# Mutating a minibinder against the ParE toxin

The target is the ParE toxin of the parDE type II toxin-antitoxin system from Actinomycetes.

Target sequence: MYTVGISKQVDEQIAALPAEALATFHEAIVFLQVAPWNGNPFVGERPDAPMRTQTFGDGGRGMVTYLIIEYRRLVEIIQVTWYG

Starting minibinder: MKSLKEEVIELAEEQKNAVDDPNFKERYQKLINDAKNEDFSDKELEEIKEQAIYLYEFYLLMKKKKELSQ

Backbone model:
Amino acid sequence: MYTVGISKQVDEQIAALPAEALATFHEAIVFLQVAPWNGNPFVGERPDAPMRTQTFGDGGRGMVTYLIIEYRRLVEIIQVTWYG
Amino acid sequence: MKSLKEEVIELAEEQKNAVDDPNFKERYQKLINDAKNEDFSDKELEEIKEQAIYLYEFYLLMKKKKELSQ
């Protein structure tokens, strides 16, 4: 399993999520812990990109942007966005 | 001739200095510390290089979005 790293800025972004998004956000965190390389490449032409996105929420209105630090088995969350 | 280690450290330092967001500077400092303080192979150093490059591309995207949303 990968460790998920969350900065203070990202904590604030998570705290700003609506209550309806929280369950699917938790599911996204589990996905990052288990299979982060199965997320969408940040730049869609590079299947080996270490920066990826994972959607959450109804209609995919949430997005987690993250960076895979493979040599530490670490996923750093860079941004949490809600398109609400 | 610069080693891969020196090349990666210089790139990450240049990108850290070029971003004007303290959260991005902090993430770059972590990459720099990894490259300097660990006895990593060329494979791992190439991983750090790729991480720095993608982090910078994301920074530029976010900066452009902020400018467009003024």
């Amino acid at each position: 399993m990968y460790t998920v790293g969350i900065s203070k800025q990202v904590d604030e972004q998570i705290a700003a999520l609506p209550a309806e998004a929280l369950a699917t956000f938790h599911e996204a965190i589990v996905f990052l812990q288990v299979a982060p390389w199965n997320g969408n490449p940040f730049v869609g032409e590079r299947p080996d990109a270490p920066m990826r996105t994972q959607t959450f929420g109804d209609g995919g209105r949430g997005m987690v942007t993250y960076l895979i630090i493979e040599y530490r088995r670490l996923v750093e969350i860079i941004q949490v966005t809600w398109y609400g | 001739m610069k080693s891969l280690k020196e090349e990666v450290i210089e790139l990450a330092e240049e990108q850290k200095n070029a971003v004007d967001d303290p959260n991005f500077k902090e993430r770059y400092q972590k990459l720099i510390n990894d490259a300097k303080n660990e006895d990593f192979s060329d494979k791992e150093l190439e991983e750090i290089k790729e991480q720095a490059i993608y982090l910078y591309e994301f920074y530029l995207l976010m900066k452009k979005k902020k400018e467009l949303s003024q």

All structures and binding outcomes described here are computed, not measured.

## The surfaces around target F42 and I78

The first mutant combines F58Y and L61S in binder helix 3, and predicted binding is essentially unchanged from the starting design, which remains the reference. Binder F58 lies against target F42, M51, T65, I78 and Q79. Tyrosine keeps a ring on this largely nonpolar patch and hydrogen-bonds to Q79, while the small serine at 61 gives up most of leucine's contact with target F42.

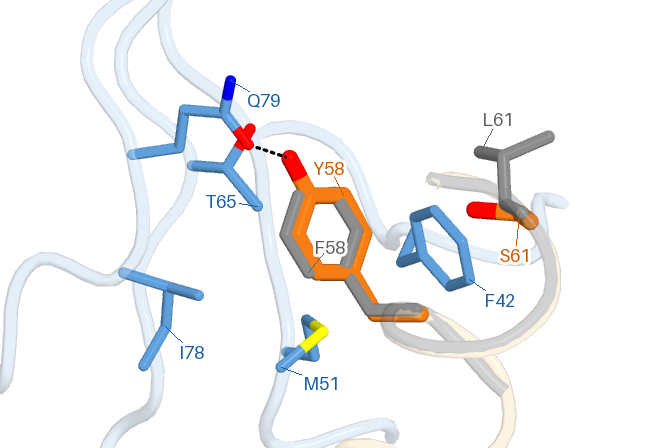
F58Y and L61S, with old side chains in gray, new ones in orange, and target F42, M51, T65, I78 and Q79 in blue. These views use one predicted model apiece and draw its polar contacts as dashes; the text follows the consensus of the predictions, so the two can differ.

R27K with K65I is predicted to be neutral and is not kept. From helix 2, lysine does what arginine did, forming a salt bridge with target E76 and resting against I78, which probably explains the tolerance. Binder position 65, in helix 3, has little contact to lose.

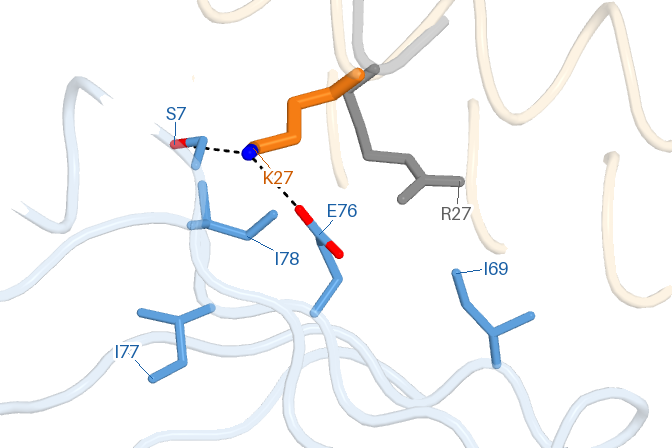
R27K beside target S7, E76, I77 and I78.

## Target Y71 and the middle of binder helix 3

D34W together with E44Y is expected to reduce affinity sharply. In the reference, both acidic residues touch target Y71, and D34, in helix 2, also hydrogen-bonds to it and pairs with target R72. The mutant cannot be placed reliably on the target. Bulky rings may disrupt this polar arrangement, but either mutation could be responsible.

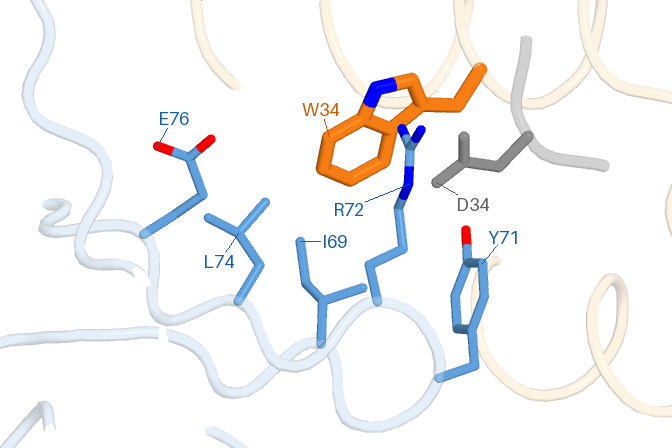
D34W near target I69, Y71 and R72.

The Q51F, Y54D mutant is also a much poorer predicted binder, with no dependable model of the complex. Binder Q51 lies against target P50, L67 and I69 and hydrogen-bonds to the I68 backbone, which a phenylalanine side chain cannot do. Binder Y54 covers target V43, R46, A49, P50 and M51, a surface that aspartate is probably too short to span.

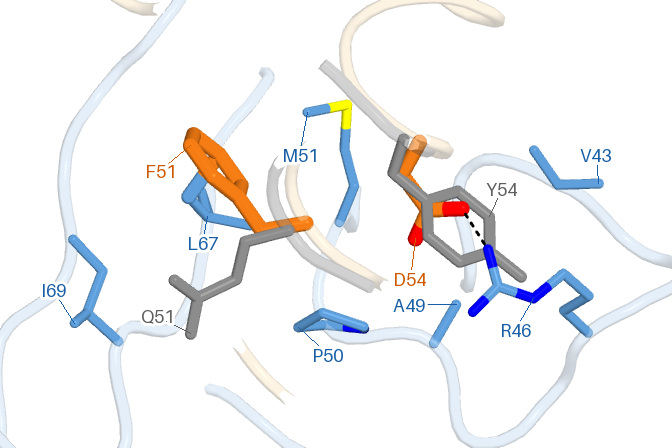
Q51F and Y54D with target R46, P50, M51, L67 and I69.

Pairing E47P with I48M is predicted to be highly deleterious. Both original residues contact target Y71 from helix 3, and the mutant's binding geometry is uncertain. Proline lacks the backbone NH that a helix uses for hydrogen bonding, making it a natural suspect, although methionine may contribute.

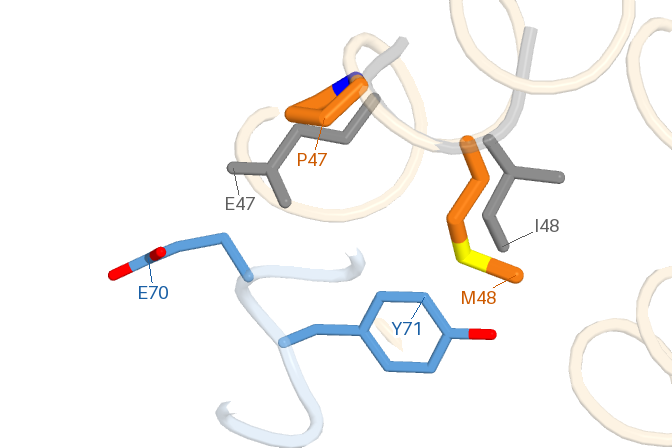
E47P and I48M beside target E70 and Y71.

With N23T, Q51N and M62L, predicted binding is greatly improved, and this mutant becomes the reference. T23, in helix 2, still touches target Q9, and L62, in helix 3, only grazes target Q79, as methionine did. The shorter amide at 51 retains target L67 but gives up P50, I69 and the bond to the I68 backbone.

Elsewhere, binder R27 gains a hydrogen bond to the target I78 backbone and binder E38 settles against target R72, while binder L55 leaves target M51 and I78. The helices may be seated more favorably, but the contacts neither explain so large a gain nor single out one mutation.

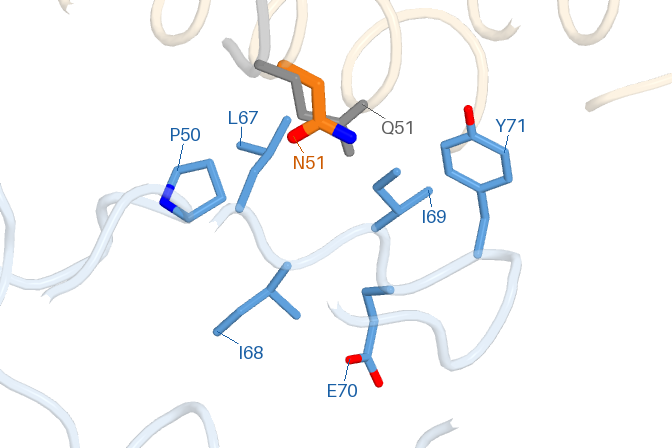
Q51N among target P50, L67, I68 and I69.

Adding F40L, I48H and E57Q gives a far poorer predicted binder. Loop residue 40 and helix residue 48 still touch target Y71, but binder D34 loses its hold on that ring and binder R27 loses its salt bridge to target E76. In helix 3, uncharged Q57 cannot maintain glutamate's salt bridge to target R46. The cost may be spread across these lost polar interactions.

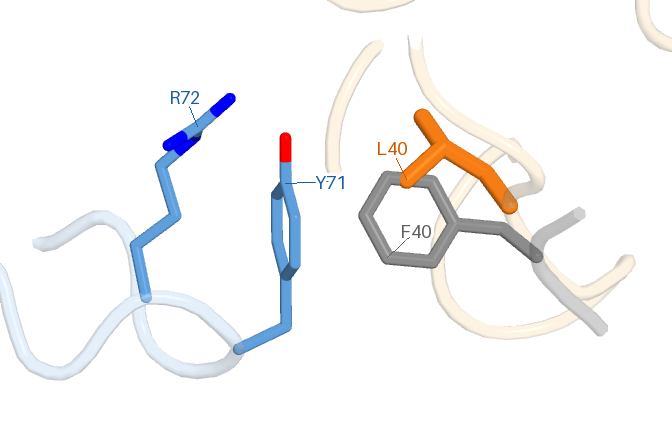
F40L next to target Y71 and R72.

R27L, F40Y and I48L together are predicted to be very harmful. Besides pairing with target E76, binder R27 hydrogen-bonds to target S7 and the backbone of I77 and I78. Leucine offers only nonpolar contact with E76 and I78, a plausible source of the loss. However, binder D34 again parts from target Y71, even though Y40 and L48 still touch it, so those mutations may matter too.

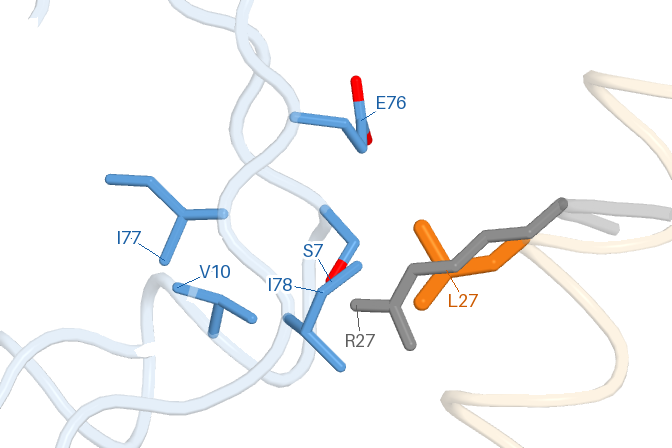
R27L with target S7, E76, I77 and I78.

## Around target R46 and R72

Y54E with L61Y is expected to enhance affinity, and both are carried into a new reference. Glutamate replaces tyrosine's hydrogen bond to target R46 with a salt bridge while staying against target P50 and M51. Binder Y61 rests on target F42, as leucine did, and binder N51 gains a bond to the target I68 backbone. Charge pairing and contact between aromatic rings could both help. Glutamate also reaches farther than the aspartate tried earlier, although Q51F clouds that comparison.

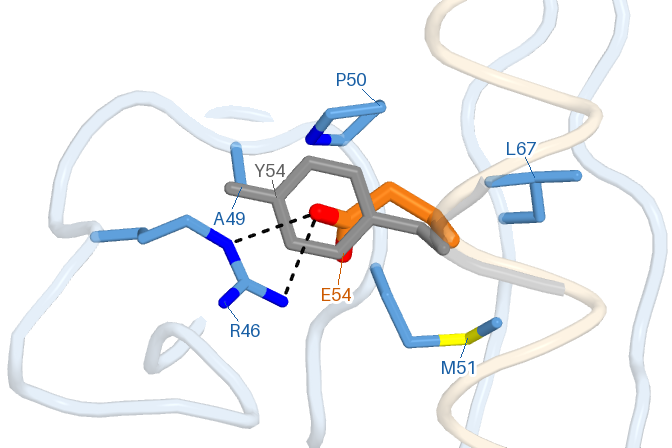
Y54E beside target R46, P50 and M51.

Predicted binding is greatly reduced by D34W, E54L and L55A, and no trustworthy bound arrangement emerges. The mutations remove the acidic partners of target R72 and R46 and shorten binder L55, which lay against target L67. Any of these losses could contribute.

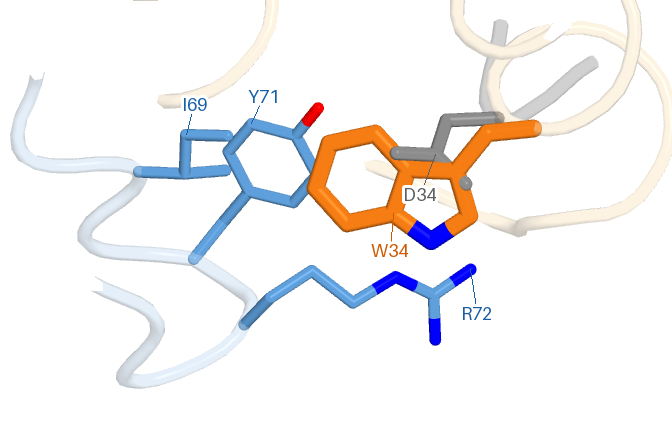
D34W, overlaid on the reference's pose, with target I69, Y71 and R72.

D34F with E47N is likewise predicted to be strongly deleterious. Phenylalanine spreads over target I69, Y71, R72 and L74, but cannot supply aspartate's hydrogen bond or salt bridge. Binder N47 touches target Y71 without glutamate's bond to its backbone, and binder R27 loses its pairing with target E76. Broader nonpolar contact seems a poor substitute for these polar links.

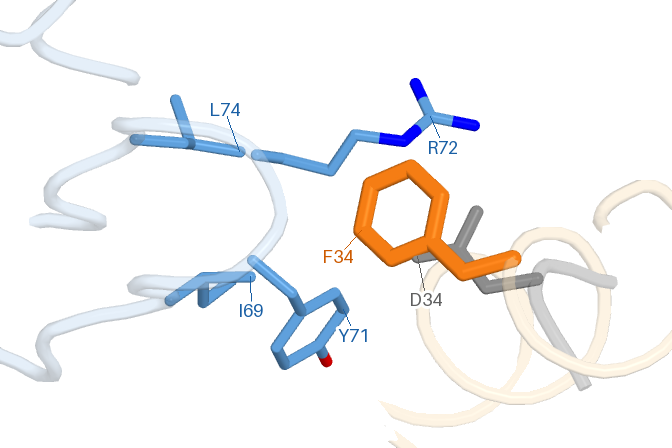
D34F among target I69, Y71, R72 and L74.

## Target Y71 and the neighboring strands

The combination of E38V and I48V is predicted to be harmless, though the reference stays as it is. In the binder loop, V38 abandons the salt bridge to target R72, while V48 still reaches target Y71. Binder E47 gains contact with target E70 and Y71, perhaps offsetting what is lost. The bridge from 38 appears dispensable, possibly because binder D34 also pairs with R72.

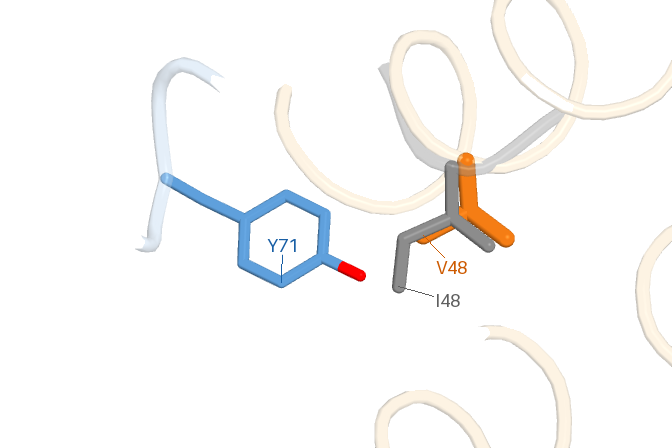
I48V against target Y71.

R27Y, I48V and K65L leave predicted binding about the same and are not retained. Tyrosine loses the salt bridge to target E76 but lies against S7, E76 and I78 and keeps hydrogen bonds to S7 and the I77 backbone. Taken with lysine and leucine, this suggests that position 27 benefits from polar bonding without needing a charge. Binder V48 stays on target Y71, and residue 65 makes no lasting contact either way.

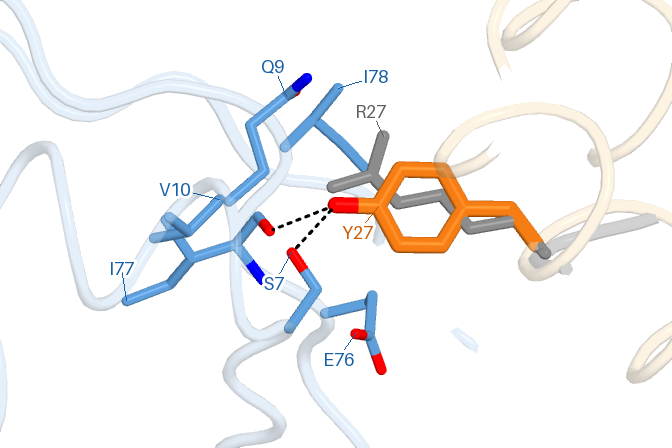
R27Y beside target S7, E76, I77 and I78.

I48V with E50S is predicted to be neutral, so the reference stands. Valine again preserves contact with target Y71. Serine, in helix 3, nearly loses glutamate's contact with target P50, which suggests that this contact contributes little.

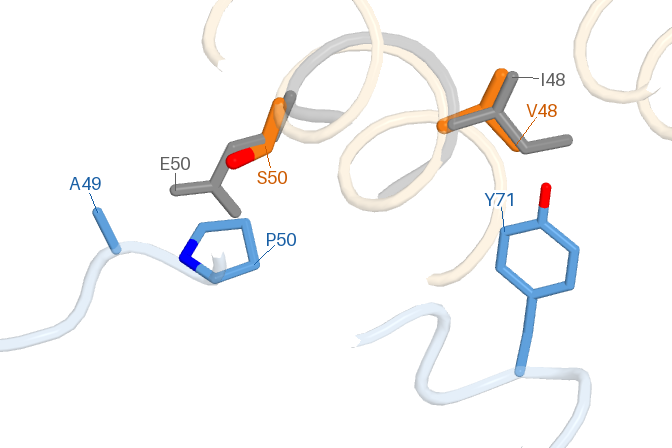
I48V and E50S with target A49, P50 and Y71.

Combining I48M and N51E is expected to reduce affinity severely. M48 still touches target Y71. The longer E51 meets target P50, L67, I69 and Y71, and its backbone partner switches from I68 to E70. Meanwhile, hydrogen bonds from binder R27 to target S7 and from binder E47 to the target Y71 backbone disappear. A charge among nonpolar residues may be costly, but I48M also appeared in an earlier poor mutant, so the cause is unresolved.

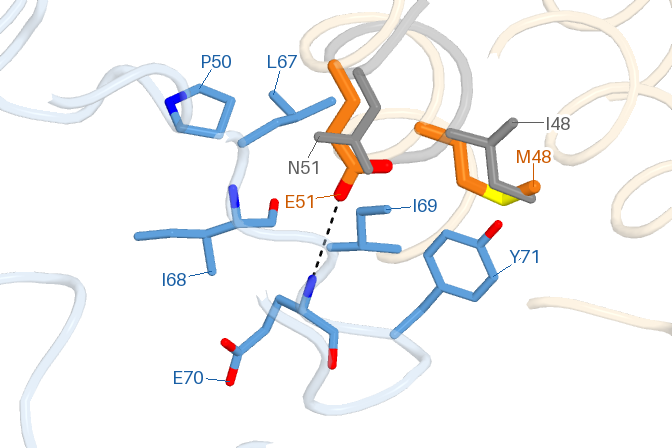
I48M and N51E near target P50, L67, I68, E70 and Y71.

With R27Y, I48V and E50S together, predicted binding is effectively unchanged, and none is adopted. Y27 again hydrogen-bonds to target S7 and the I77 backbone, V48 meets target Y71, and S50 only skims target P50. As in the other I48V mutants, binder E44 leaves target Y71 and binder N51 loses its bond to target I68, so neither interaction seems essential.

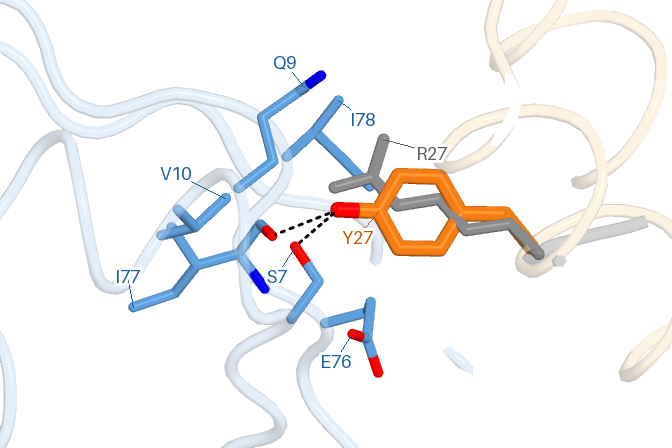
R27Y with target S7, Q9, V10, E76, I77 and I78.

## The interface as a whole

The best design carries N23T, Q51N, Y54E, L61Y and M62L and is a far better predicted binder than the starting design.

Final sequence: MKSLKEEVIELAEEQKNAVDDPTFKERYQKLINDAKNEDFSDKELEEIKENAIELYEFYLYLKKKKELSQ

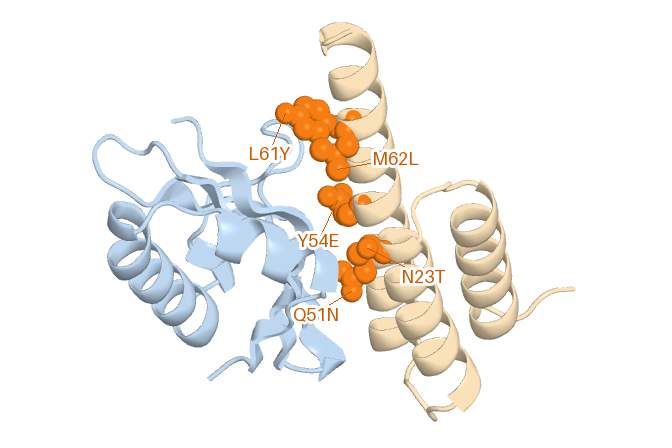
The final complex, with the target in pale blue, the binder in pale orange, and side chains that differ from the start as orange spheres.

In binder helix 2, the predictions favor polar anchors. Position 27 suits a long side chain able to bond with target S7, E76 or the nearby backbone: arginine, with lysine or tyrosine tolerated. Position 34 favors aspartate, which engages both target Y71 and R72. Binder F40, E47 and a β-branched residue at 48, isoleucine or valine, complete the setting for Y71.

Farther along helix 3, the favored design has a short, neutral amide at 51 and leucine at 55 against target L67, glutamates at 54 and 57 facing target R46, and aromatic rings at 58 and 61 by target F42. Binder positions 38, 50 and 65 appear more permissive.

The predictions argue against aromatics at 34, leucine at 27, proline at 47, methionine, histidine or leucine at 48, phenylalanine or glutamate at 51, and aspartate or leucine at 54. Each of these was tried alongside other mutations, so the preferences are inferences, best supported where a pattern recurs, as it does at 34 and 48 around target Y71.